Designing a minibinder against a bacterial HicA family toxin

The target is a HicA family toxin from a bacterial type II toxin-antitoxin system.

Target sequence: MSHKHQSLLYSIFQDPLPSNIHWREVESLLHHLGATVEPILGARFRVVLNQYEFVVHRPHHGNECSKQEIKHLRECLTNSGMTPSGYDEKFG

Starting binder sequence: NAAYDRAMVRFFRRAIRTILDIIDTIKALLRRAAGAGDRRAVRRLERALDAAYSLLYAVERQLLPFEREYRERRAANGGEEDEEIEELLRQ

A model of the two together, with the target as the first chain:
Amino acid sequence: MSHKHQSLLYSIFQDPLPSNIHWREVESLLHHLGATVEPILGARFRVVLNQYEFVVHRPHHGNECSKQEIKHLRECLTNSGMTPSGYDEKFG
Amino acid sequence: NAAYDRAMVRFFRRAIRTILDIIDTIKALLRRAAGAGDRRAVRRLERALDAAYSLLYAVERQLLPFEREYRERRAANGGEEDEEIEELLRQ
């Protein structure tokens, strides 16, 4: 039922990466996916999703995530099994 | 032991802060190079930025086990906190 979360997840897996992904949308998506999201050192967040632990960074300027930060998120989502197909299987 | 854990957390925190400062500097230089239309500088700075993020995430992977071990030890010790480690983790 969450069209915005599904669209965002799919956007994270696009090439080329979109330039308009905001941290608040990423944080909301992670909560929707059932992740634990905990603030830690240096504007970092410890995330646990499907028992896979990783760190993401909040952007330093403005609200938009850098492409390097989104690429990292894509890798972490993949390692946790939360690809577009994984999302469709769980929420579809 | 707690003294070793504190030393490792301090080391990794310092490394992460340094890398984040380097990333901020590269981003500022990138904005200036892009504004000047200096395409060669932009390409070089983007490669530098990619490398800095790669280093950041490599350091993150090393710090996570220490943070996890501390949390497990704290739980095993009835929730007793190490004030210095807790302060370092909050930053």

All structures and binding effects described here come from computation, not from measurement.

1. The first candidate changes valine 9 to glutamine in helix 1 of the binder. It scores about the same as the reference, meaning the best design so far, which here is the starting binder. Neither side chain makes steady contact with the target, so the new amide apparently has no partner. Valine stays.

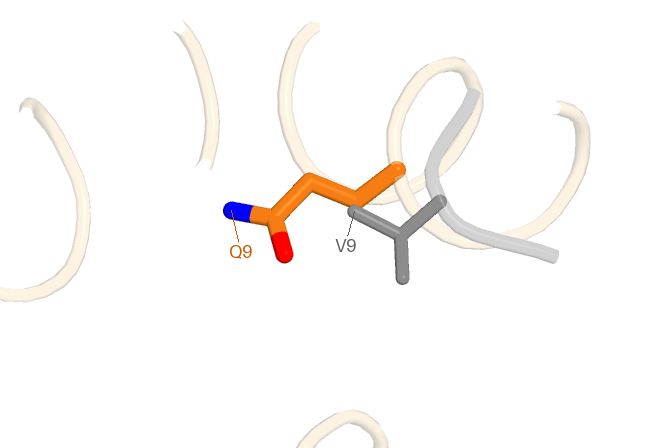
Valine 9 to glutamine, with the old side chain gray and the new one orange; target residues, blue in close-ups, are too distant to be drawn here. Only one of the repeated predictions is pictured each time, with dashes for its possible hydrogen bonds; some don't hold up in repeat predictions, and the text doesn't count them.

2. Mutating arginine 13 to methionine, also in helix 1, is expected to enhance affinity. The arginine only grazes target Leu41, and the methionine only grazes target Arg44. Elsewhere, binder Arg61 gains a hydrogen bond to target Tyr52. Removing a positive charge near Arg44 may ease repulsion, although such light contacts leave the cause uncertain. This candidate becomes the reference.

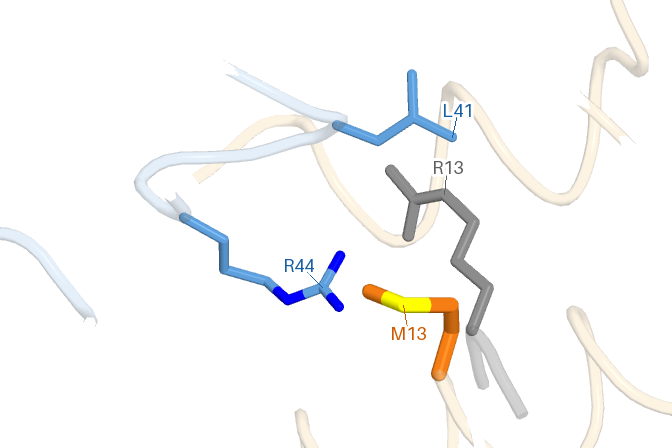
Arginine 13 to methionine, with target Leu41 and Arg44.

3. In helix 2, changing glutamate 60 to aspartate leaves predicted affinity essentially unchanged. Though shorter by one methylene group, aspartate keeps the salt bridge to target Arg44, the hydrogen bond to target His57 and the contact with target Val55. Other contacts shift both ways: binder Asp24 gains hydrogen bonds to target His60 and His61, for example, while binder Arg61 loses its bond to target Tyr52. The reference keeps glutamate.

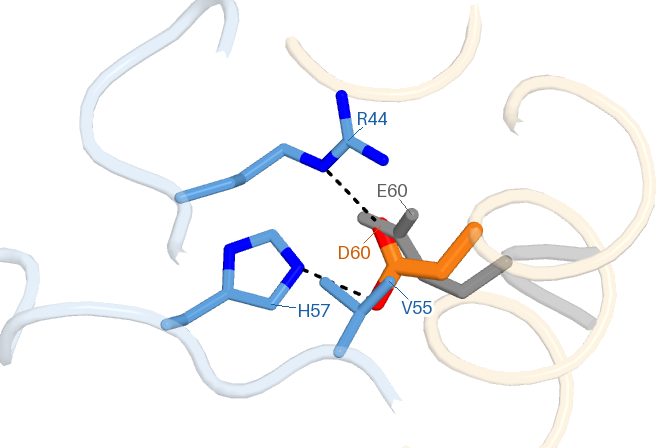
Glutamate 60 to aspartate, with target Arg44, Val55 and His57.

4. With leucine 49 to lysine in helix 2, the modelled interface deteriorates. Both side chains rest against Gln68 in a target helix, but the lysine forms no salt bridge, and the bond between binder Arg61 and target Tyr52 disappears. A compact nonpolar side chain may suit this spot better than a flexible, charged one. Leucine is retained.

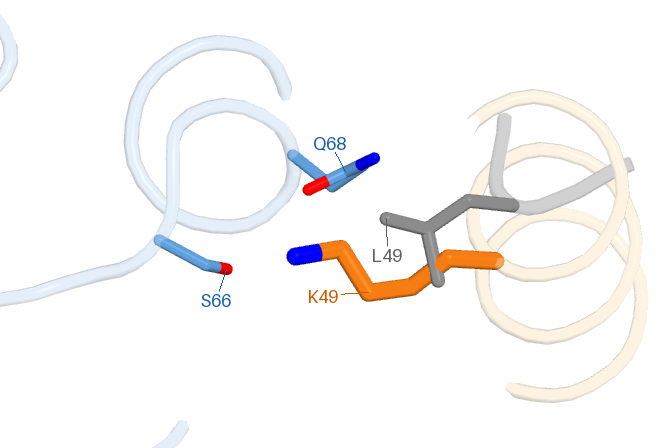
Leucine 49 to lysine, with target Ser66 and Gln68.

5. The candidate carrying leucine 20 to tyrosine in helix 1 is inferior by the score and is set aside. Leucine lies against target His57, whereas tyrosine also hydrogen bonds to that residue and reaches target His60. Binder Asp24 gains a hydrogen bond to His60 too. These contacts do not explain the decline, and they show that added interactions need not make a better design.

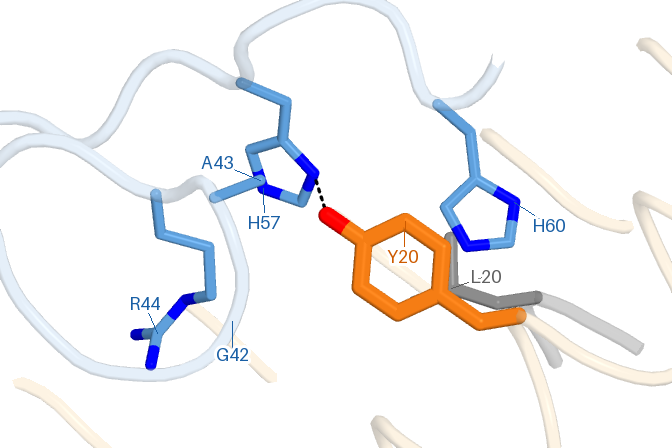
Leucine 20 to tyrosine, with target Gly42, Ala43, Arg44, His57 and His60.

6. Changing leucine 49 to tyrosine is expected to reduce affinity. The aromatic ring meets target Gln68, as leucine does, and its hydroxyl finds no hydrogen bond across the interface. The larger, more rigid side chain may simply fit less well here. The reference stands.

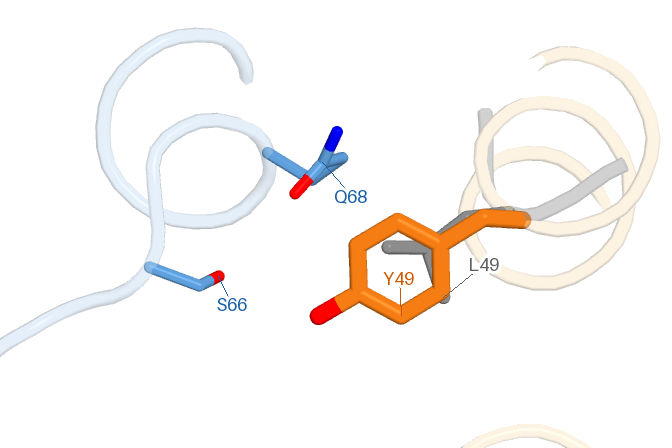
Leucine 49 to tyrosine, with target Ser66 and Gln68.

7. On mutating tyrosine 57 to aspartate in helix 2, the modelled interface deteriorates sharply. Both residues contact His72 in a target helix, but aspartate replaces a broad ring with a small charged group near target Glu69. Lost aromatic surface and charge repulsion are plausible causes. Gains elsewhere, including a salt bridge from binder Asp50 to target Lys71, do not compensate, and the mutation is dropped.

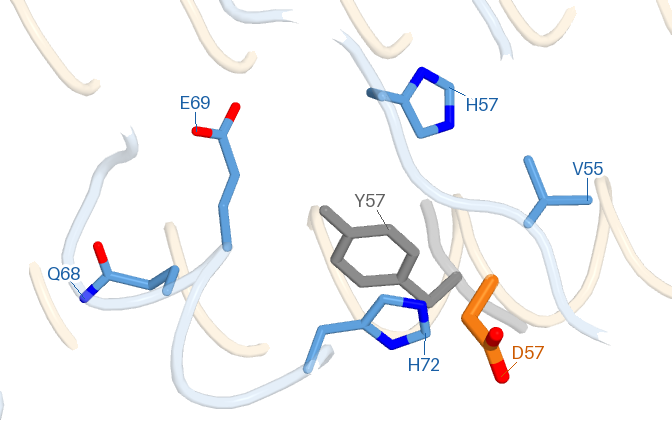
Tyrosine 57 to aspartate, with target Val55, His57, Gln68, Glu69 and His72.

8. Lysine 27 to serine, in helix 1, makes little difference to the score. Lysine only brushes target Ser66, and serine has no lasting contact, which suggests that this position contributes little. Binder Glu67 picks up a contact with target Leu41 without evident benefit. Lysine remains.

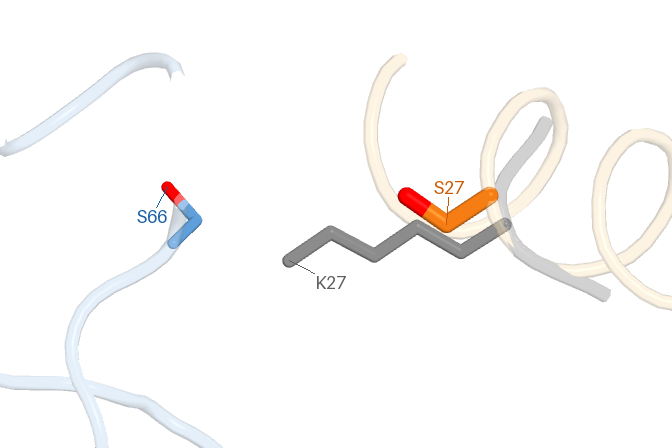
Lysine 27 to serine, with target Ser66.

9. Predicted affinity falls with leucine 20 to threonine. The side chain trades its contact with target His57 for one with target His60. Meanwhile, binder Tyr53 loses its packing against target Glu69, and binder Arg68 comes close to the like charge of target Arg46. These shifts may contribute, as may threonine's branched beta carbon, which tends to suit helices poorly. The mutation is not kept.

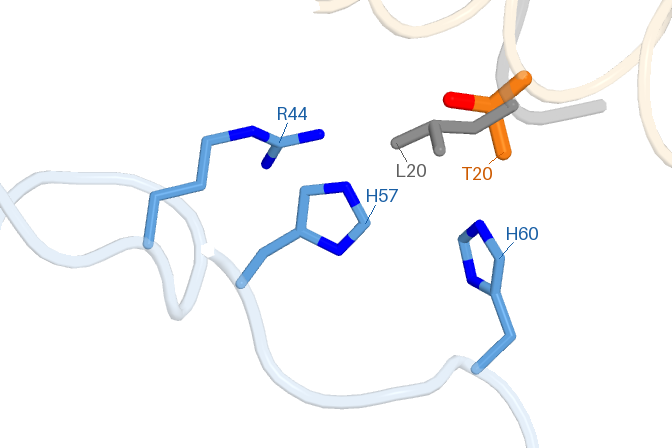
Leucine 20 to threonine, with target Arg44, His57 and His60.

10. Changing leucine 56 to serine in helix 2 gives a candidate that is inferior by the score. Leucine sits against target His57, which the small, polar serine scarcely reaches. The histidine ring probably benefits from a nonpolar neighbour, and leucine stays in the reference.

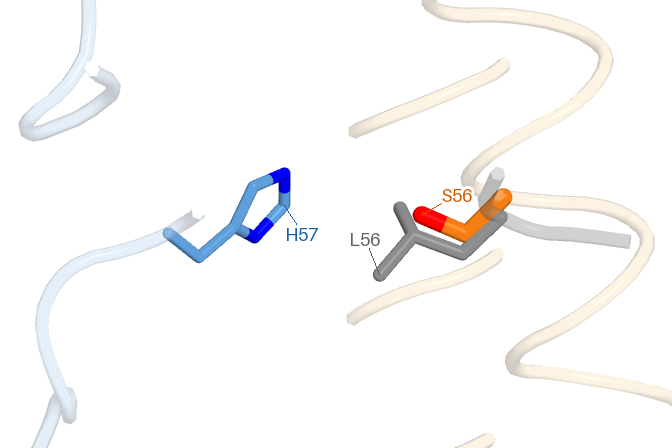
Leucine 56 to serine, with target His57.

11. With tyrosine 70 to arginine, late in helix 2, the modelled interface improves. Tyrosine makes only glancing contact with target Leu41, and arginine has no steady partner, so the benefit appears indirect. Binder Asp24 gains hydrogen bonds to target His60 and His61, and binder Leu63 now meets target Ile40. In exchange, binder Leu20 leaves target His57, and binder Arg61 loses its bond to target Tyr52. The new reference carries both Met13 and Arg70.

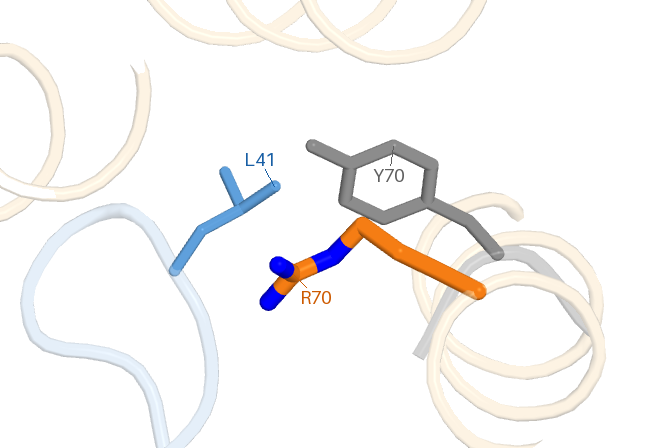
Tyrosine 70 to arginine, with target Leu41.

12. Leucine 56 to glutamate is expected to reduce affinity greatly. In the current reference, leucine lightly touches target Arg44 and His57; glutamate keeps only a faint contact with His57 and forms no salt bridge. Although some contacts appear elsewhere, binder Leu20 loses target His60, and binder Asp24 loses its hydrogen bonds to target His60 and His61. An unpaired charge here may unsettle the fit against this histidine-rich loop. The candidate is discarded.

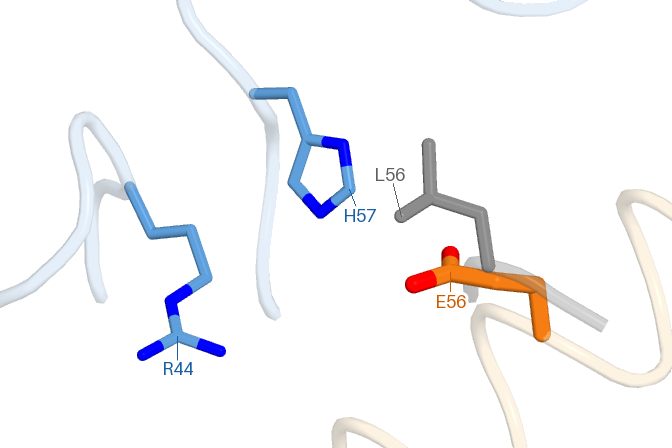
Leucine 56 to glutamate, with target Arg44 and His57.

13. Glutamate 60 to aspartate returns, now in the binder carrying Arg70. The candidate is inferior by the score, so glutamate stays. Both acids pair with target Arg44 and contact target Val55, and aspartate adds a hydrogen bond to target His57. Among other gains and losses, binder Tyr57 parts from target His57, and binder Leu63 from target Ile40 and Leu41. The shorter acid may require adjustments that the earlier reference tolerates but that cost this one useful packing.

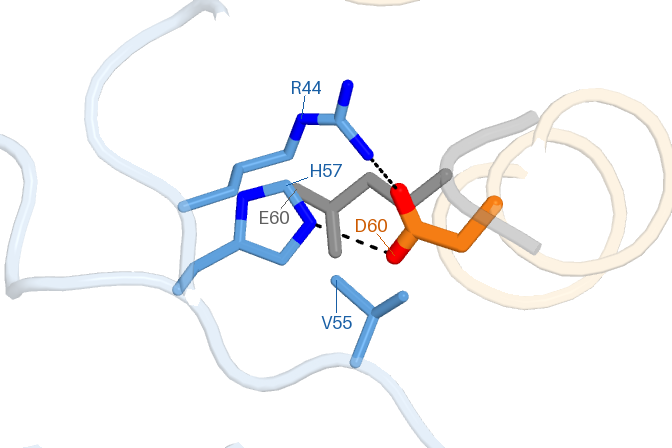
Glutamate 60 to aspartate, with target Arg44, Val55 and His57.

14. Mutating tyrosine 57 to phenylalanine is expected to enhance affinity. Tyrosine contacts target His57 and His72 and hydrogen bonds to the former. Phenylalanine gives up that bond but keeps both contacts and adds target Gln68 and Glu69. Taken with the aspartate result, this suggests that the ring is what matters, and that it settles more snugly without the hydroxyl. This candidate takes over as the reference.

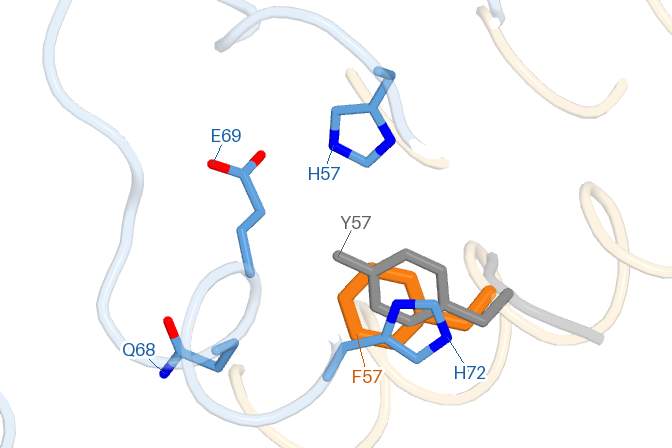
Tyrosine 57 to phenylalanine, with target His57, Gln68, Glu69 and His72.

15. The score holds roughly steady for leucine 20 to asparagine. Either side chain leans on target His60, although with asparagine, binder Asp24 loses its hydrogen bond to that histidine. In this reference, the contact apparently does not require a hydrophobic residue. With nothing gained, leucine is kept.

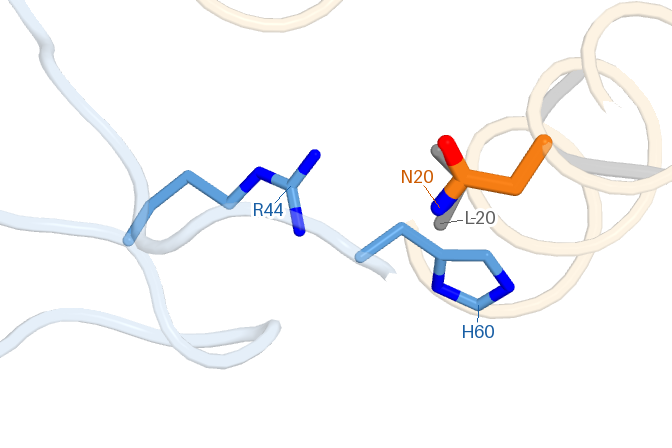
Leucine 20 to asparagine, with target Arg44 and His60.

16. Leucine 20 to glutamine has no clear effect on predicted affinity. The longer amide preserves the contact with target His60 and adds a hydrogen bond to target Arg44. That bond may do little more than repay the cost of taking both polar groups away from water. The reference is unchanged.

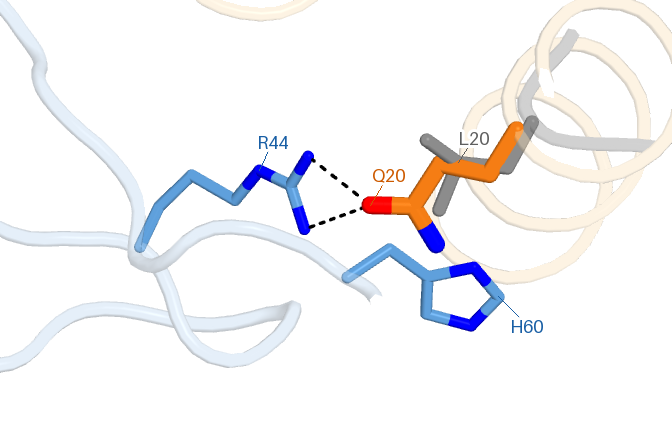
Leucine 20 to glutamine, with target Arg44 and His60.

17. Changing valine 9 to isoleucine yields a candidate about level with the reference by the score. Valine at this stage just brushes target Leu41, and the larger isoleucine makes fuller contact with it. The added nonpolar surface is presumably too small to matter, and the mutation is not adopted.

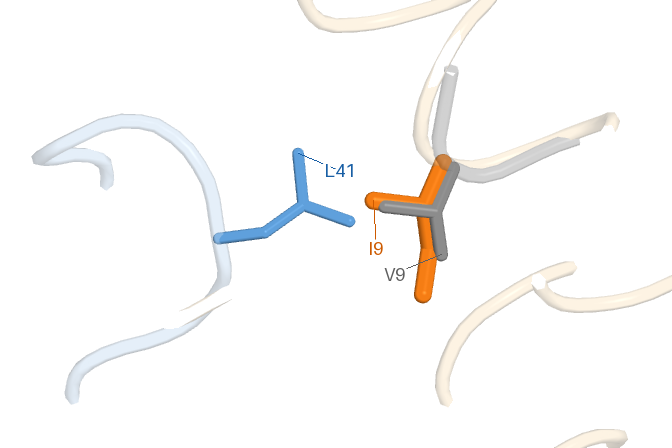
Valine 9 to isoleucine, with target Leu41.

The best design overall is candidate 14, which combines arginine 13 to methionine, tyrosine 70 to arginine and tyrosine 57 to phenylalanine. It is far superior to the starting binder by the score, and its interface is predicted with confidence.

Final binder sequence: NAAYDRAMVRFFMRAIRTILDIIDTIKALLRRAAGAGDRRAVRRLERALDAAYSLLFAVERQLLPFERERRERRAANGGEEDEEIEELLRQ

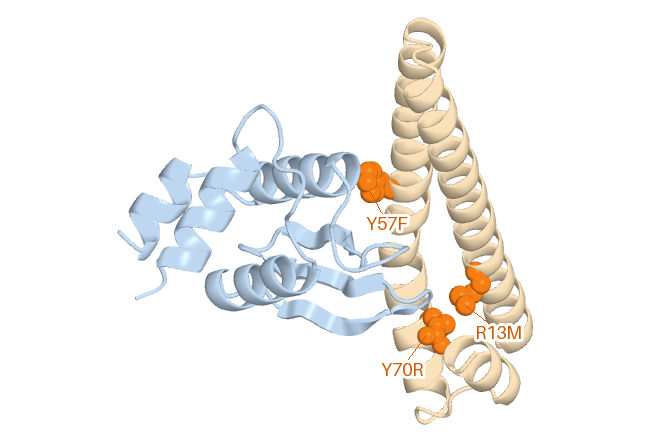
The whole final complex, with the target pale blue, the binder pale orange and the side chains that differ from the start as orange spheres.

Against this target, the predictions favor an interface carried mainly by binder helix 2. They prefer an aromatic ring at binder position 57, with phenylalanine the best of those tried, lying against target His57, Gln68, Glu69 and His72. Leucine is preferred at binder positions 49 and 56, beside target Gln68 and His57 respectively. An acid at binder position 60 pairs with target Arg44, and glutamate is the more dependable choice.

Other contacts in the final model are untested by mutation. Binder Asp24 hydrogen bonds to target His60 and His61, binder Asp50 to target Gln68, and binder Tyr53 to target Ser66. Binder Leu63, Phe66, Glu67 and Leu89 gather around the target's nonpolar Ile40 and Leu41. Binder Leu64 covers the target strand from Glu53 to Val55, and binder Arg71 pairs with target Glu38.

At the binder's margins, the predictions favor methionine at position 13 and arginine at 70, and are indifferent to the changes tried at 9 and 27. Position 20 accepts leucine or an amide in the final design, while tyrosine and threonine fare worse in an earlier one. The predictions also disfavor lysine or tyrosine at 49, serine at 56 and, most strongly, the acidic side chains tried at 56 and 57.